# Minibinder design against Pseudoalteromonas heme oxygenase

Target, heme oxygenase from Pseudoalteromonas: MSSITQVNYPRMSELKRTTAEVHDNLDNKIMAQSPFASKENYGDFLRFQYLLLKHVEPIYQSEQLIVFFSDLAQRNRCTDIVLDLHDIGMKTHNLEQQIDINSLTIAQAVGWLYVIEGSKLGAAMLAKEVTQLDLNAEFGARFLAGPGNGRGSQWRGFMQAVEALNLTNDEEQQLYQGAKQAFATAHQLLDVVYQ

Starting minibinder: MSEEEREREFQRLYREAERLVEELIRNRGEPGSYRRFRREMERVFEELARLGLFDPNEPPPDDPERDWIYVVYDAVFAPEPSEDIPSFPYF

This is the structural model for those sequences.
Amino acid sequence: MSSITQVNYPRMSELKRTTAEVHDNLDNKIMAQSPFASKENYGDFLRFQYLLLKHVEPIYQSEQLIVFFSDLAQRNRCTDIVLDLHDIGMKTHNLEQQIDINSLTIAQAVGWLYVIEGSKLGAAMLAKEVTQLDLNAEFGARFLAGPGNGRGSQWRGFMQAVEALNLTNDEEQQLYQGAKQAFATAHQLLDVVYQ
Amino acid sequence: MSEEEREREFQRLYREAERLVEELIRNRGEPGSYRRFRREMERVFEELARLGLFDPNEPPPDDPERDWIYVVYDAVFAPEPSEDIPSFPYF
Repeated sequence: MSSITQVNYPRMSELKRTTAEVHDNLDNKIMAQSPFASKENYGDFLRFQYLLLKHVEPIYQSEQLIVFFSDLAQRNRCTDIVLDLHDIGMKTHNLEQQIDINSLTIAQAVGWLYVIEGSKLGAAMLAKEVTQLDLNAEFGARFLAGPGNGRGSQWRGFMQAVEALNLTNDEEQQLYQGAKQAFATAHQLLDVVYQ
Repeated sequence: MSEEEREREFQRLYREAERLVEELIRNRGEPGSYRRFRREMERVFEELARLGLFDPNEPPPDDPERDWIYVVYDAVFAPEPSEDIPSFPYF
């Protein structure tokens, strides 16, 4: 085992494997819009992120899921996006549709969380792209900057909590299906913003 | 290695990781760019580990730059179905 090999995350590895193609397609679709070329393009990227976070908000408020993910309520970044859009003179998109939490099993909902929590890693890697727009963690880029020092720890805690779930074989498949649904929804919300 | 030397070496490798991420974002869509990025980033993490500055099985430190290094590691080196399909970072 190499000195940089991470161990013992088989469920997370399978989540990543089964969604890699749809994830790459979504990333390519986002970047085709040139989200960092101007404040207007960046604002549309934030509108997409806001629509997605509002869509999944009932999952983040679920009392059933808080049992397994105790910091779930602190993970919602909708307020940061509203403040960032205000800083650049833009408003959120007026279409807000929320997922019906009763339509999801717990395993499916965890698959949705995987996609949303995973995108926060992407945000951390993109944060420098907006400095050329004179944006930063205090003005216009709170969402990309994230919660400061805790982003790596939050993701590691999430991975450990997902690995600790006791899932049946059917619930394992529901987990992967939930993640695929979340990516498909993100694709649809991009079409809403960029049409 | 003294604490000052540890910080100097960490800062050198952290800046290299930042540069590699910026370069990949700039070169998005270029054939082979992700595979090249991944190979070069792997060398950065191997050197961090060799110097005792990174261990993927330890919890992320409370330091912002070291925490970011763990974010990059988790985004890039989690198992993948293909070396050519990116697993990061635009969403």

All structures and binding effects described here were computed, and none was measured in an experiment.

## Round 1: Val21Tyr + Ala75Gly

This pair was predicted to bind more weakly than the starting design, which remained the incumbent. In the binder's first helix, Tyr21 lay against target Met125, as valine had. In the third, Ala75 had rested on target Leu121 and made a backbone hydrogen bond to target Lys16, whereas glycine only grazed them. Losing a methyl group and loosening the helix may have contributed, though neither swap was tested alone.

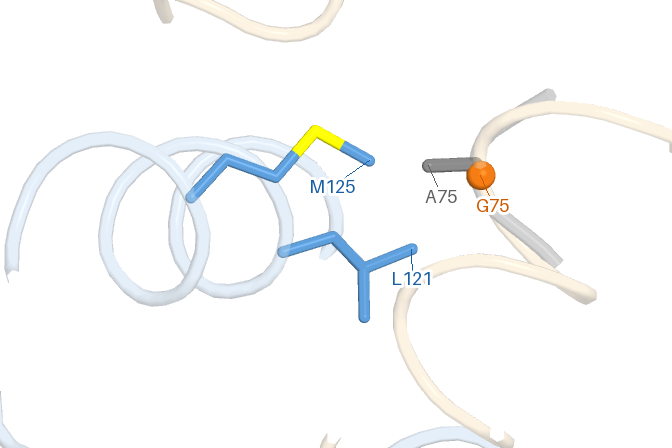
Ala75Gly near target Leu121 and Met125, with the old side chain gray, the new one orange and target residues blue. Throughout, dashed lines are the polar contacts of just the one model drawn; a bond that most other predictions lack is treated as absent in the text.

## Round 2: Val21Glu + Tyr90Met

Predicted binding was weaker with these swaps, and they were dropped. Binder Glu21 still touched target Met125 but brought a negative charge close to target Glu129, a plausible source of repulsion. In the binder's tail, Met90 kept the tyrosine's contacts with target Asp27, Met31 and Leu126 and added a backbone hydrogen bond to Asp27, so its contacts showed no obvious cost.

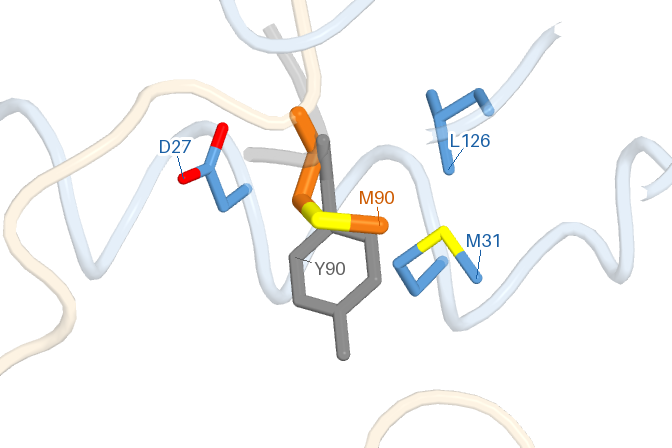
Tyr90Met with target Asp27, Met31 and Leu126.

## Round 3: Val21Tyr + Glu42Phe + Asp67His

The combination was predicted to be severely damaging and was discarded. Asp67, in the binder's third helix, had hydrogen-bonded to the backbone of target Arg151, Gly152 and Ser153. A carboxylate suits such a helix start, where backbone NH groups lack partners. Histidine lost those bonds and only brushed the preceding stretch, a likely cause of the decline. Binder Tyr21 stayed on target Met125, while Phe42, in the binder's second helix, found no lasting partner.

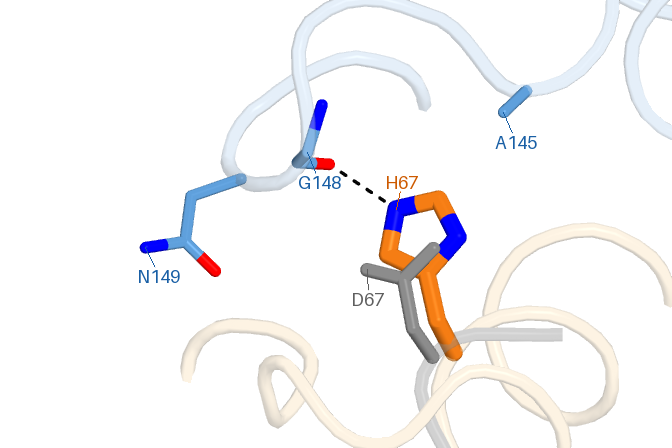
Asp67His near target Ala145, Gly148 and Asn149, with the old binder overlaid on the new pose.

## Round 4: Arg28Pro + Ser87Phe

This design was predicted to bind more tightly and became the incumbent. In the binder's tail, Ser87 had touched target Lys16, while phenylalanine lay against target His23 and Met125, plausibly burying more nonpolar surface. In the loop after the binder's first helix, Pro28 gave up arginine's hydrogen bond to target Asn28 but kept contact with target Met31. Either swap could have supplied the gain.

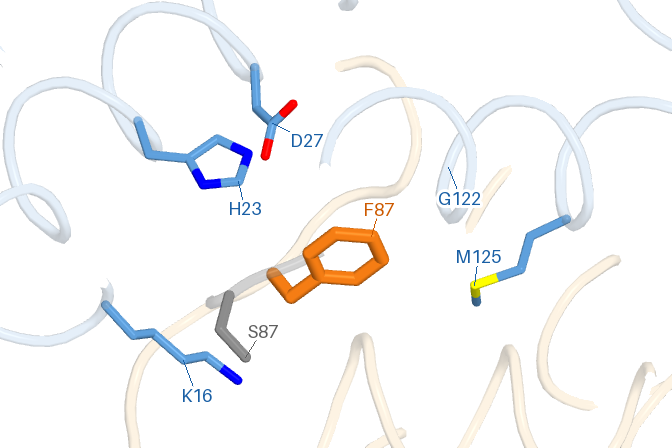
Ser87Phe among target Lys16, His23, Asp27, Gly122 and Met125.

## Round 5: Glu22Arg + Trp68Tyr + Phe88Lys

These swaps were predicted to be tolerated, without displacing the incumbent. Arg22, in the binder's first helix, removed a like-charge pairing with target Glu129 but scarcely reached it. Tyr68, in the third helix, traded tryptophan's hydrogen bond to the backbone of target Ala124 for packing against Ala124, Met125 and Lys128. In the tail, Lys88 kept phenylalanine's packing with target Asp27 and Met31, lost its backbone hydrogen bond to Asp27, and gained a salt bridge to target Asp24 and a hydrogen bond to target Asn28. The gains and losses may have cancelled.

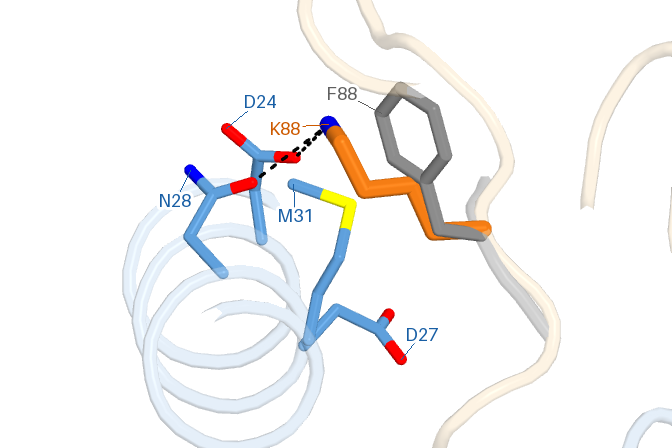
Phe88Lys with target Asp24, Asp27, Asn28 and Met31.

## Round 6: Pro28Ile + Asp67Thr + Glu83Tyr

Much weaker binding was predicted, so the incumbent stood. Binder Thr67, shorter and uncharged, touched target Asn149 but made none of aspartate's hydrogen bonds to the target backbone. In the binder's tail, Tyr83 forfeited glutamate's salt bridge with target Arg17. Binder Ile28 met target Met31 as proline had, leaving the lost polar contacts as the likelier explanation.

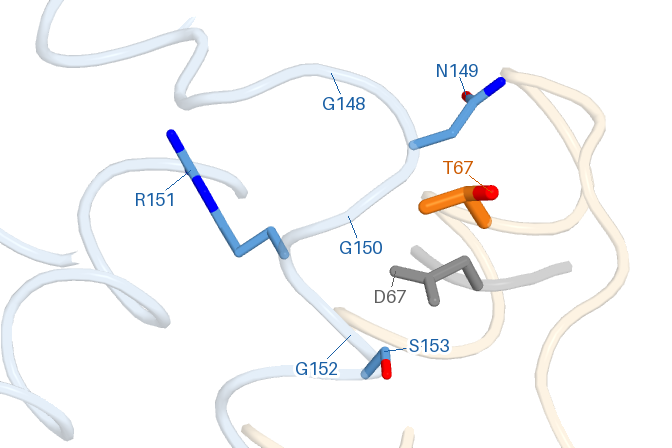
Asp67Thr beside target Gly148 through Ser153.

## Round 7: Glu18Lys + Glu46Arg + Asp67Gly

This set was predicted to be highly damaging and was not kept. Binder Gly67 had no side chain to accept hydrogen bonds from target Arg151 through Ser153. In the binder's first helix, Lys18 turned a salt bridge with target Lys128 into a meeting of positive charges. Arg46, in the second helix, reached target Ser2, which apparently offered little compensation.

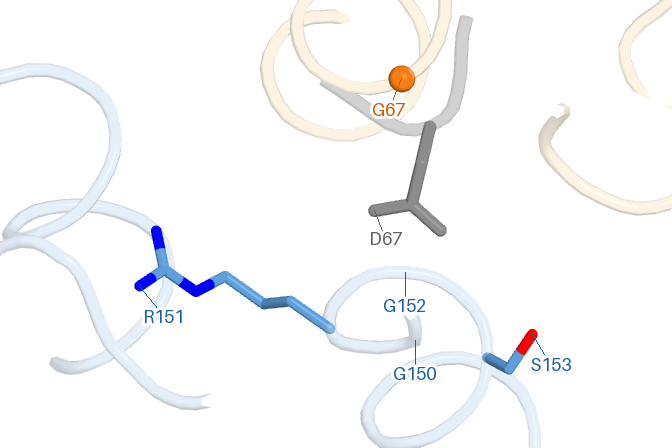
Asp67Gly beside target Gly150, Arg151, Gly152 and Ser153.

## Round 8: Glu22Arg + Ile25Val

Predicted binding was essentially unchanged, and the incumbent stayed. In the binder's first helix, Val25 preserved isoleucine's contacts with target Leu126 and Glu129 and also reached Met125, suggesting that a smaller branched side chain sufficed. Binder Arg22 again removed the like-charge pairing with target Glu129 without forming a salt bridge.

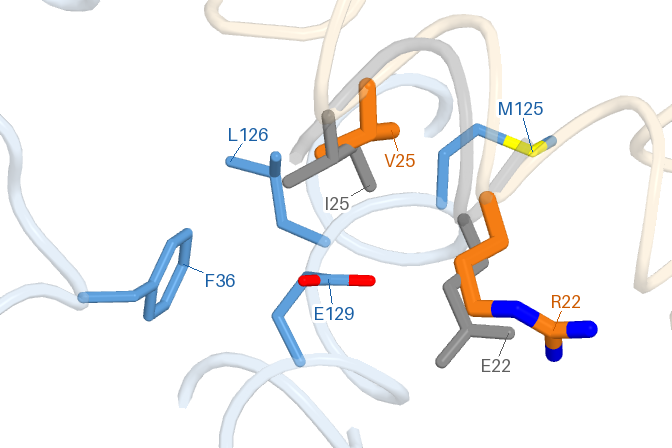
Ile25Val and Glu22Arg near target Phe36, Met125, Leu126 and Glu129.

## Round 9: Gly29Leu + Phe45Met + Glu80Arg

The three swaps were predicted to be tolerated but were not adopted. At binder loop position 29, leucine only skimmed target Met31, like glycine. Met45, in the binder's second helix, preserved phenylalanine's nonpolar contact with target Ile4. Arg80, in the tail, lost glutamate's hydrogen bond to target Ser13, which seemed dispensable.

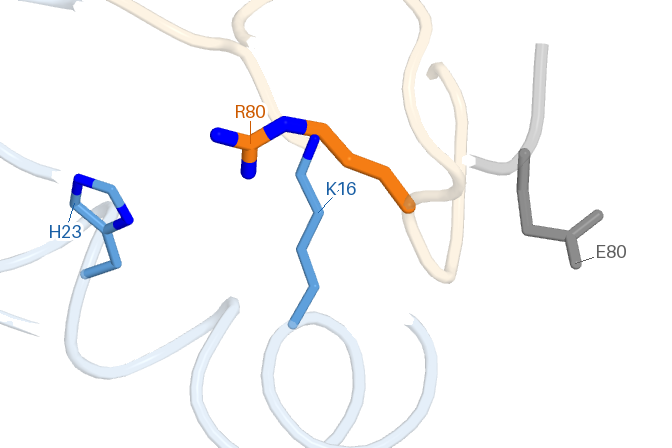
Glu80Arg with target Lys16 and His23, the old binder overlaid on the new pose.

## Round 10: Asn57Tyr + Pro60Tyr + Tyr73His

This variant was predicted to bind far more weakly and was set aside. In the binder's middle loop, Tyr57 touched target Gln6 but lost asparagine's hydrogen bonds to the backbone of target Thr5 and Val7. Nearby, Tyr60 kept proline's contacts with target Gly152 and Arg156 but not Ser153. His73, in the binder's third helix, lost tyrosine's hold on target Ile4 and Gln6. Binder Asp67 also lost hydrogen bonds, so the damage probably extended beyond the target's N-terminal segment.

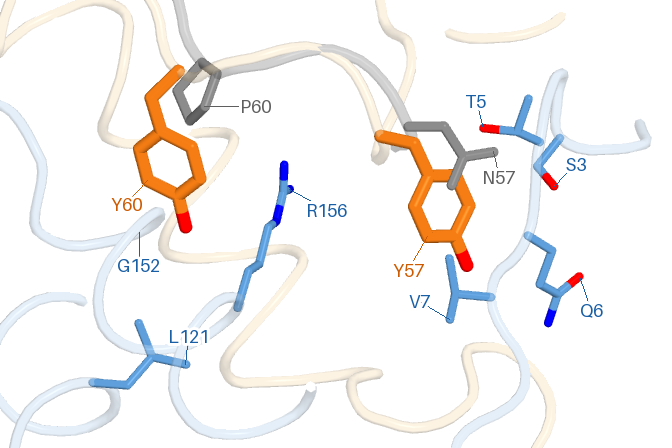
Asn57Tyr and Pro60Tyr near target Thr5, Gln6, Val7, Gly152 and Arg156, with the old binder overlaid on the new pose.

## Round 11: Glu42Leu + Trp68Tyr + Phe88Lys

These swaps were predicted to be advantageous, and all were carried into the new incumbent. As in round 5, binder Tyr68 spread across target Ala124, Met125 and Lys128, while binder Lys88 paired with target Asp24 and hydrogen-bonded to Asn28. Binder Leu42, like glutamate, hardly reached target Ile4, although binder Phe54 and Pro81 now met that residue. The design differed from round 5 only in having Leu42 and retaining Glu22. Leucine may have helped settle the binder around target Ile4, but its direct contacts did not explain the gain.

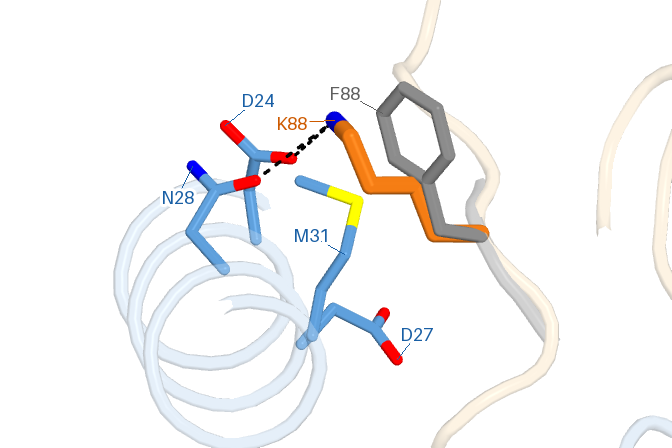
Phe88Lys among target Asp24, Asp27, Asn28 and Met31.

## Round 12: Gly29Arg + Asp62Asn + Glu80Gly

Binding was predicted to weaken, and the incumbent was retained. Binder Arg29 gained a salt bridge to target Asp27, a hydrogen bond to Asn28 and packing against Met31. Asn62, in the middle loop, gained a hydrogen bond to target Asn149, while binder position 80 remained marginal. However, binder Asn57 lost its hydrogen bonds to target Thr5 and Val7, which may have outweighed the additions.

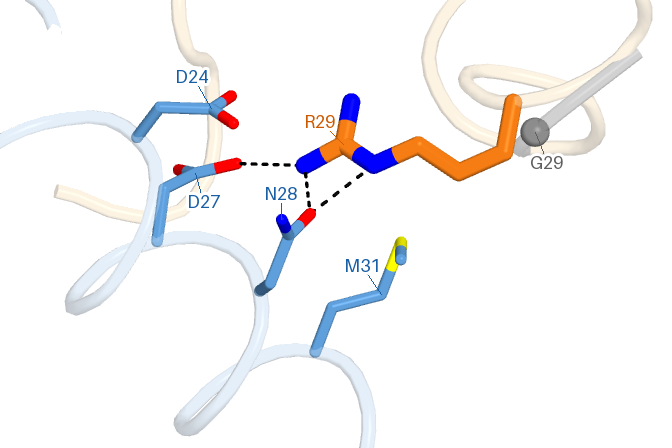
Gly29Arg near target Asp24, Asp27, Asn28 and Met31, with the old binder overlaid on the new pose.

## Round 13: Gly29Arg + Phe45Leu

This pair was predicted to be damaging and was dropped. Binder Leu45 only grazed target Ile4, as phenylalanine did in the incumbent. Binder Arg29 made the same new contacts as in round 12, and binder Asn57 again lost its hydrogen bonds to the target backbone. Since the round 9 variant with Leu29 was tolerated, the suspect was an arginine-driven shift in pose more than the loss of glycine.

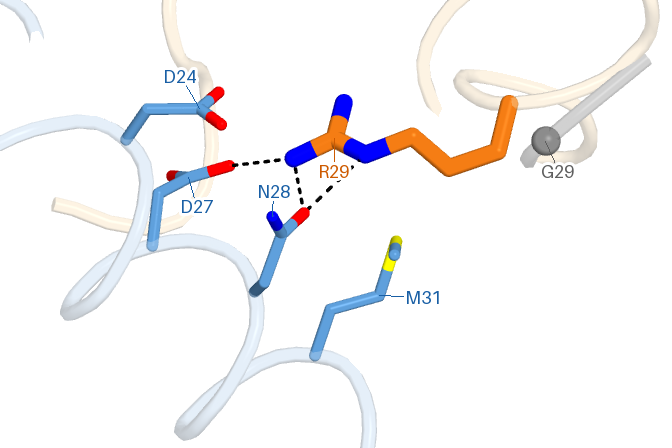
Gly29Arg with target Asp24, Asp27, Asn28 and Met31, the old binder overlaid on the new pose.

## Round 14: Ile25Val + Tyr34Trp

Little change in binding was predicted, and the incumbent remained. Binder Val25 matched isoleucine's contacts with target Phe36, Leu126 and Glu129, consistent with round 8. At position 34, in the binder's second helix, neither aromatic residue engaged the target consistently.

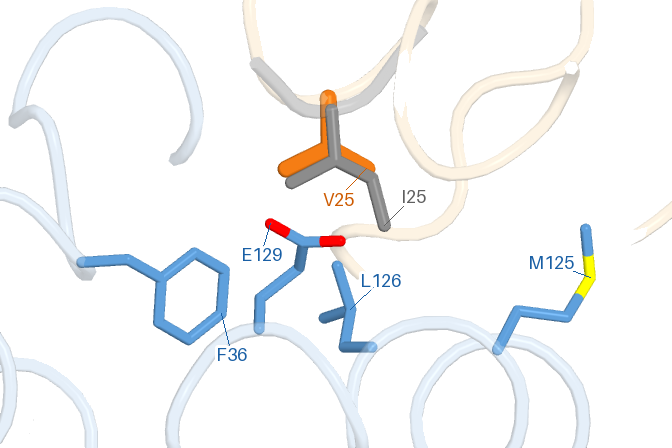
Ile25Val with target Phe36, Met125, Leu126 and Glu129.

## Round 15: Glu18Gln + Tyr70Phe + Phe91Leu

This trio was predicted to be tolerated, though it was not carried forward. Binder Gln18 gave up the salt bridge to target Lys128. Phe70, in the binder's third helix, still lay against target Arg156 without the hydroxyl. At the binder's C-terminus, Leu91 kept the backbone hydrogen bonds to target His23 and Asp27 and still met target Leu26, Phe48, Leu52, Ser119 and Phe183, while losing Ile30 and Val115. This largely nonpolar pocket apparently did not require a ring.

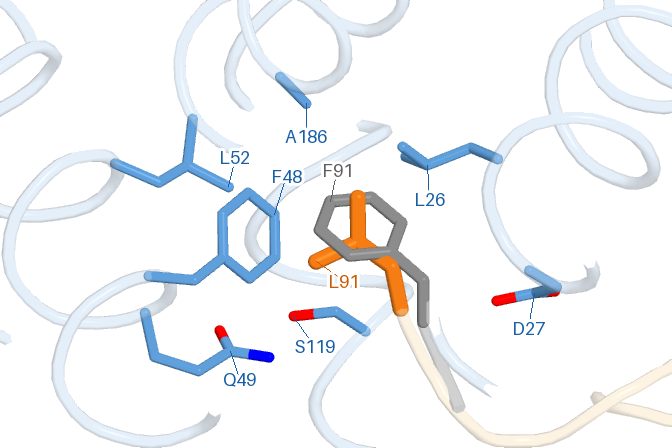
Phe91Leu among target Leu26, Asp27, Phe48, Gln49, Leu52, Ser119 and Ala186.

## Round 16: Glu58Ala + Asp62Asn

Predicted binding stayed about level, leaving the incumbent in place. In the binder's middle loop, Ala58 made a backbone hydrogen bond to target Arg156, which glutamate had scarcely touched. Binder Asn62, like aspartate, only brushed target Asn149. Neither negative charge appeared important.

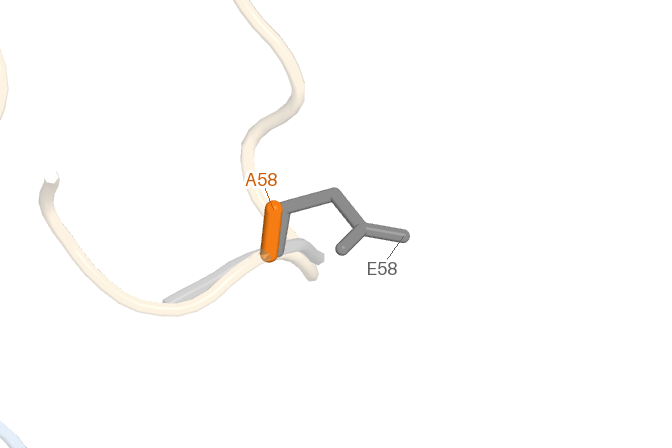
Glu58Ala, with no target residue close enough to be drawn.

## What the predictions favor

The best design came from round 11. It carried Arg28Pro + Glu42Leu + Trp68Tyr + Ser87Phe + Phe88Lys and was predicted to bind more tightly than the start, with a confidently modelled interface.

Final sequence: MSEEEREREFQRLYREAERLVEELIRNPGEPGSYRRFRREMLRVFEELARLGLFDPNEPPPDDPERDYIYVVYDAVFAPEPSEDIPFKPYF

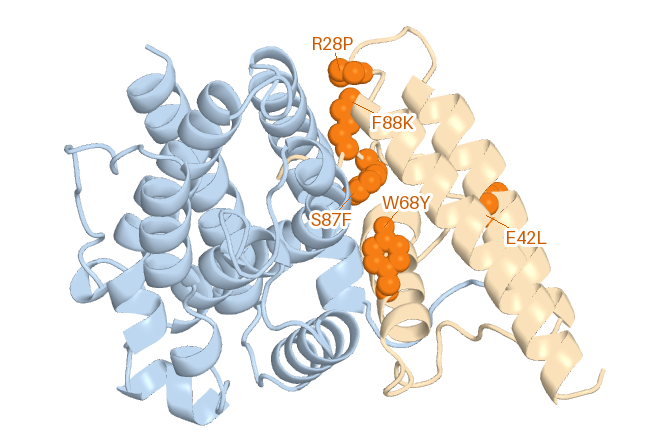
The final complex, with the target pale blue, the binder pale orange and side chains that differ from the start as orange spheres.

The predictions most consistently favored aspartate at binder position 67, facing the backbone of target Arg151 through Ser153. Every variant replacing it fared far worse, although each carried other swaps. They also favored preserving the hold of binder Asn57 and Tyr73 on the target's N-terminal segment. Binder Asp74 paired with target Arg156 in both the starting and final designs, but was never varied.

Elsewhere, the favored binder offered nonpolar or aromatic side chains to the surface around target Met125 and Leu126: Val21, isoleucine or valine at 25, Tyr68 and Phe87. Its tail placed Lys88 beside target Asp24 and phenylalanine or leucine at position 91 in the nonpolar pocket.

On weaker evidence, the predictions disfavored glutamate or tyrosine at binder position 21, lysine at 18 opposite target Lys128, glycine at 75 and arginine at 29. New local contacts were no guarantee of tighter predicted binding when established hydrogen bonds were lost elsewhere.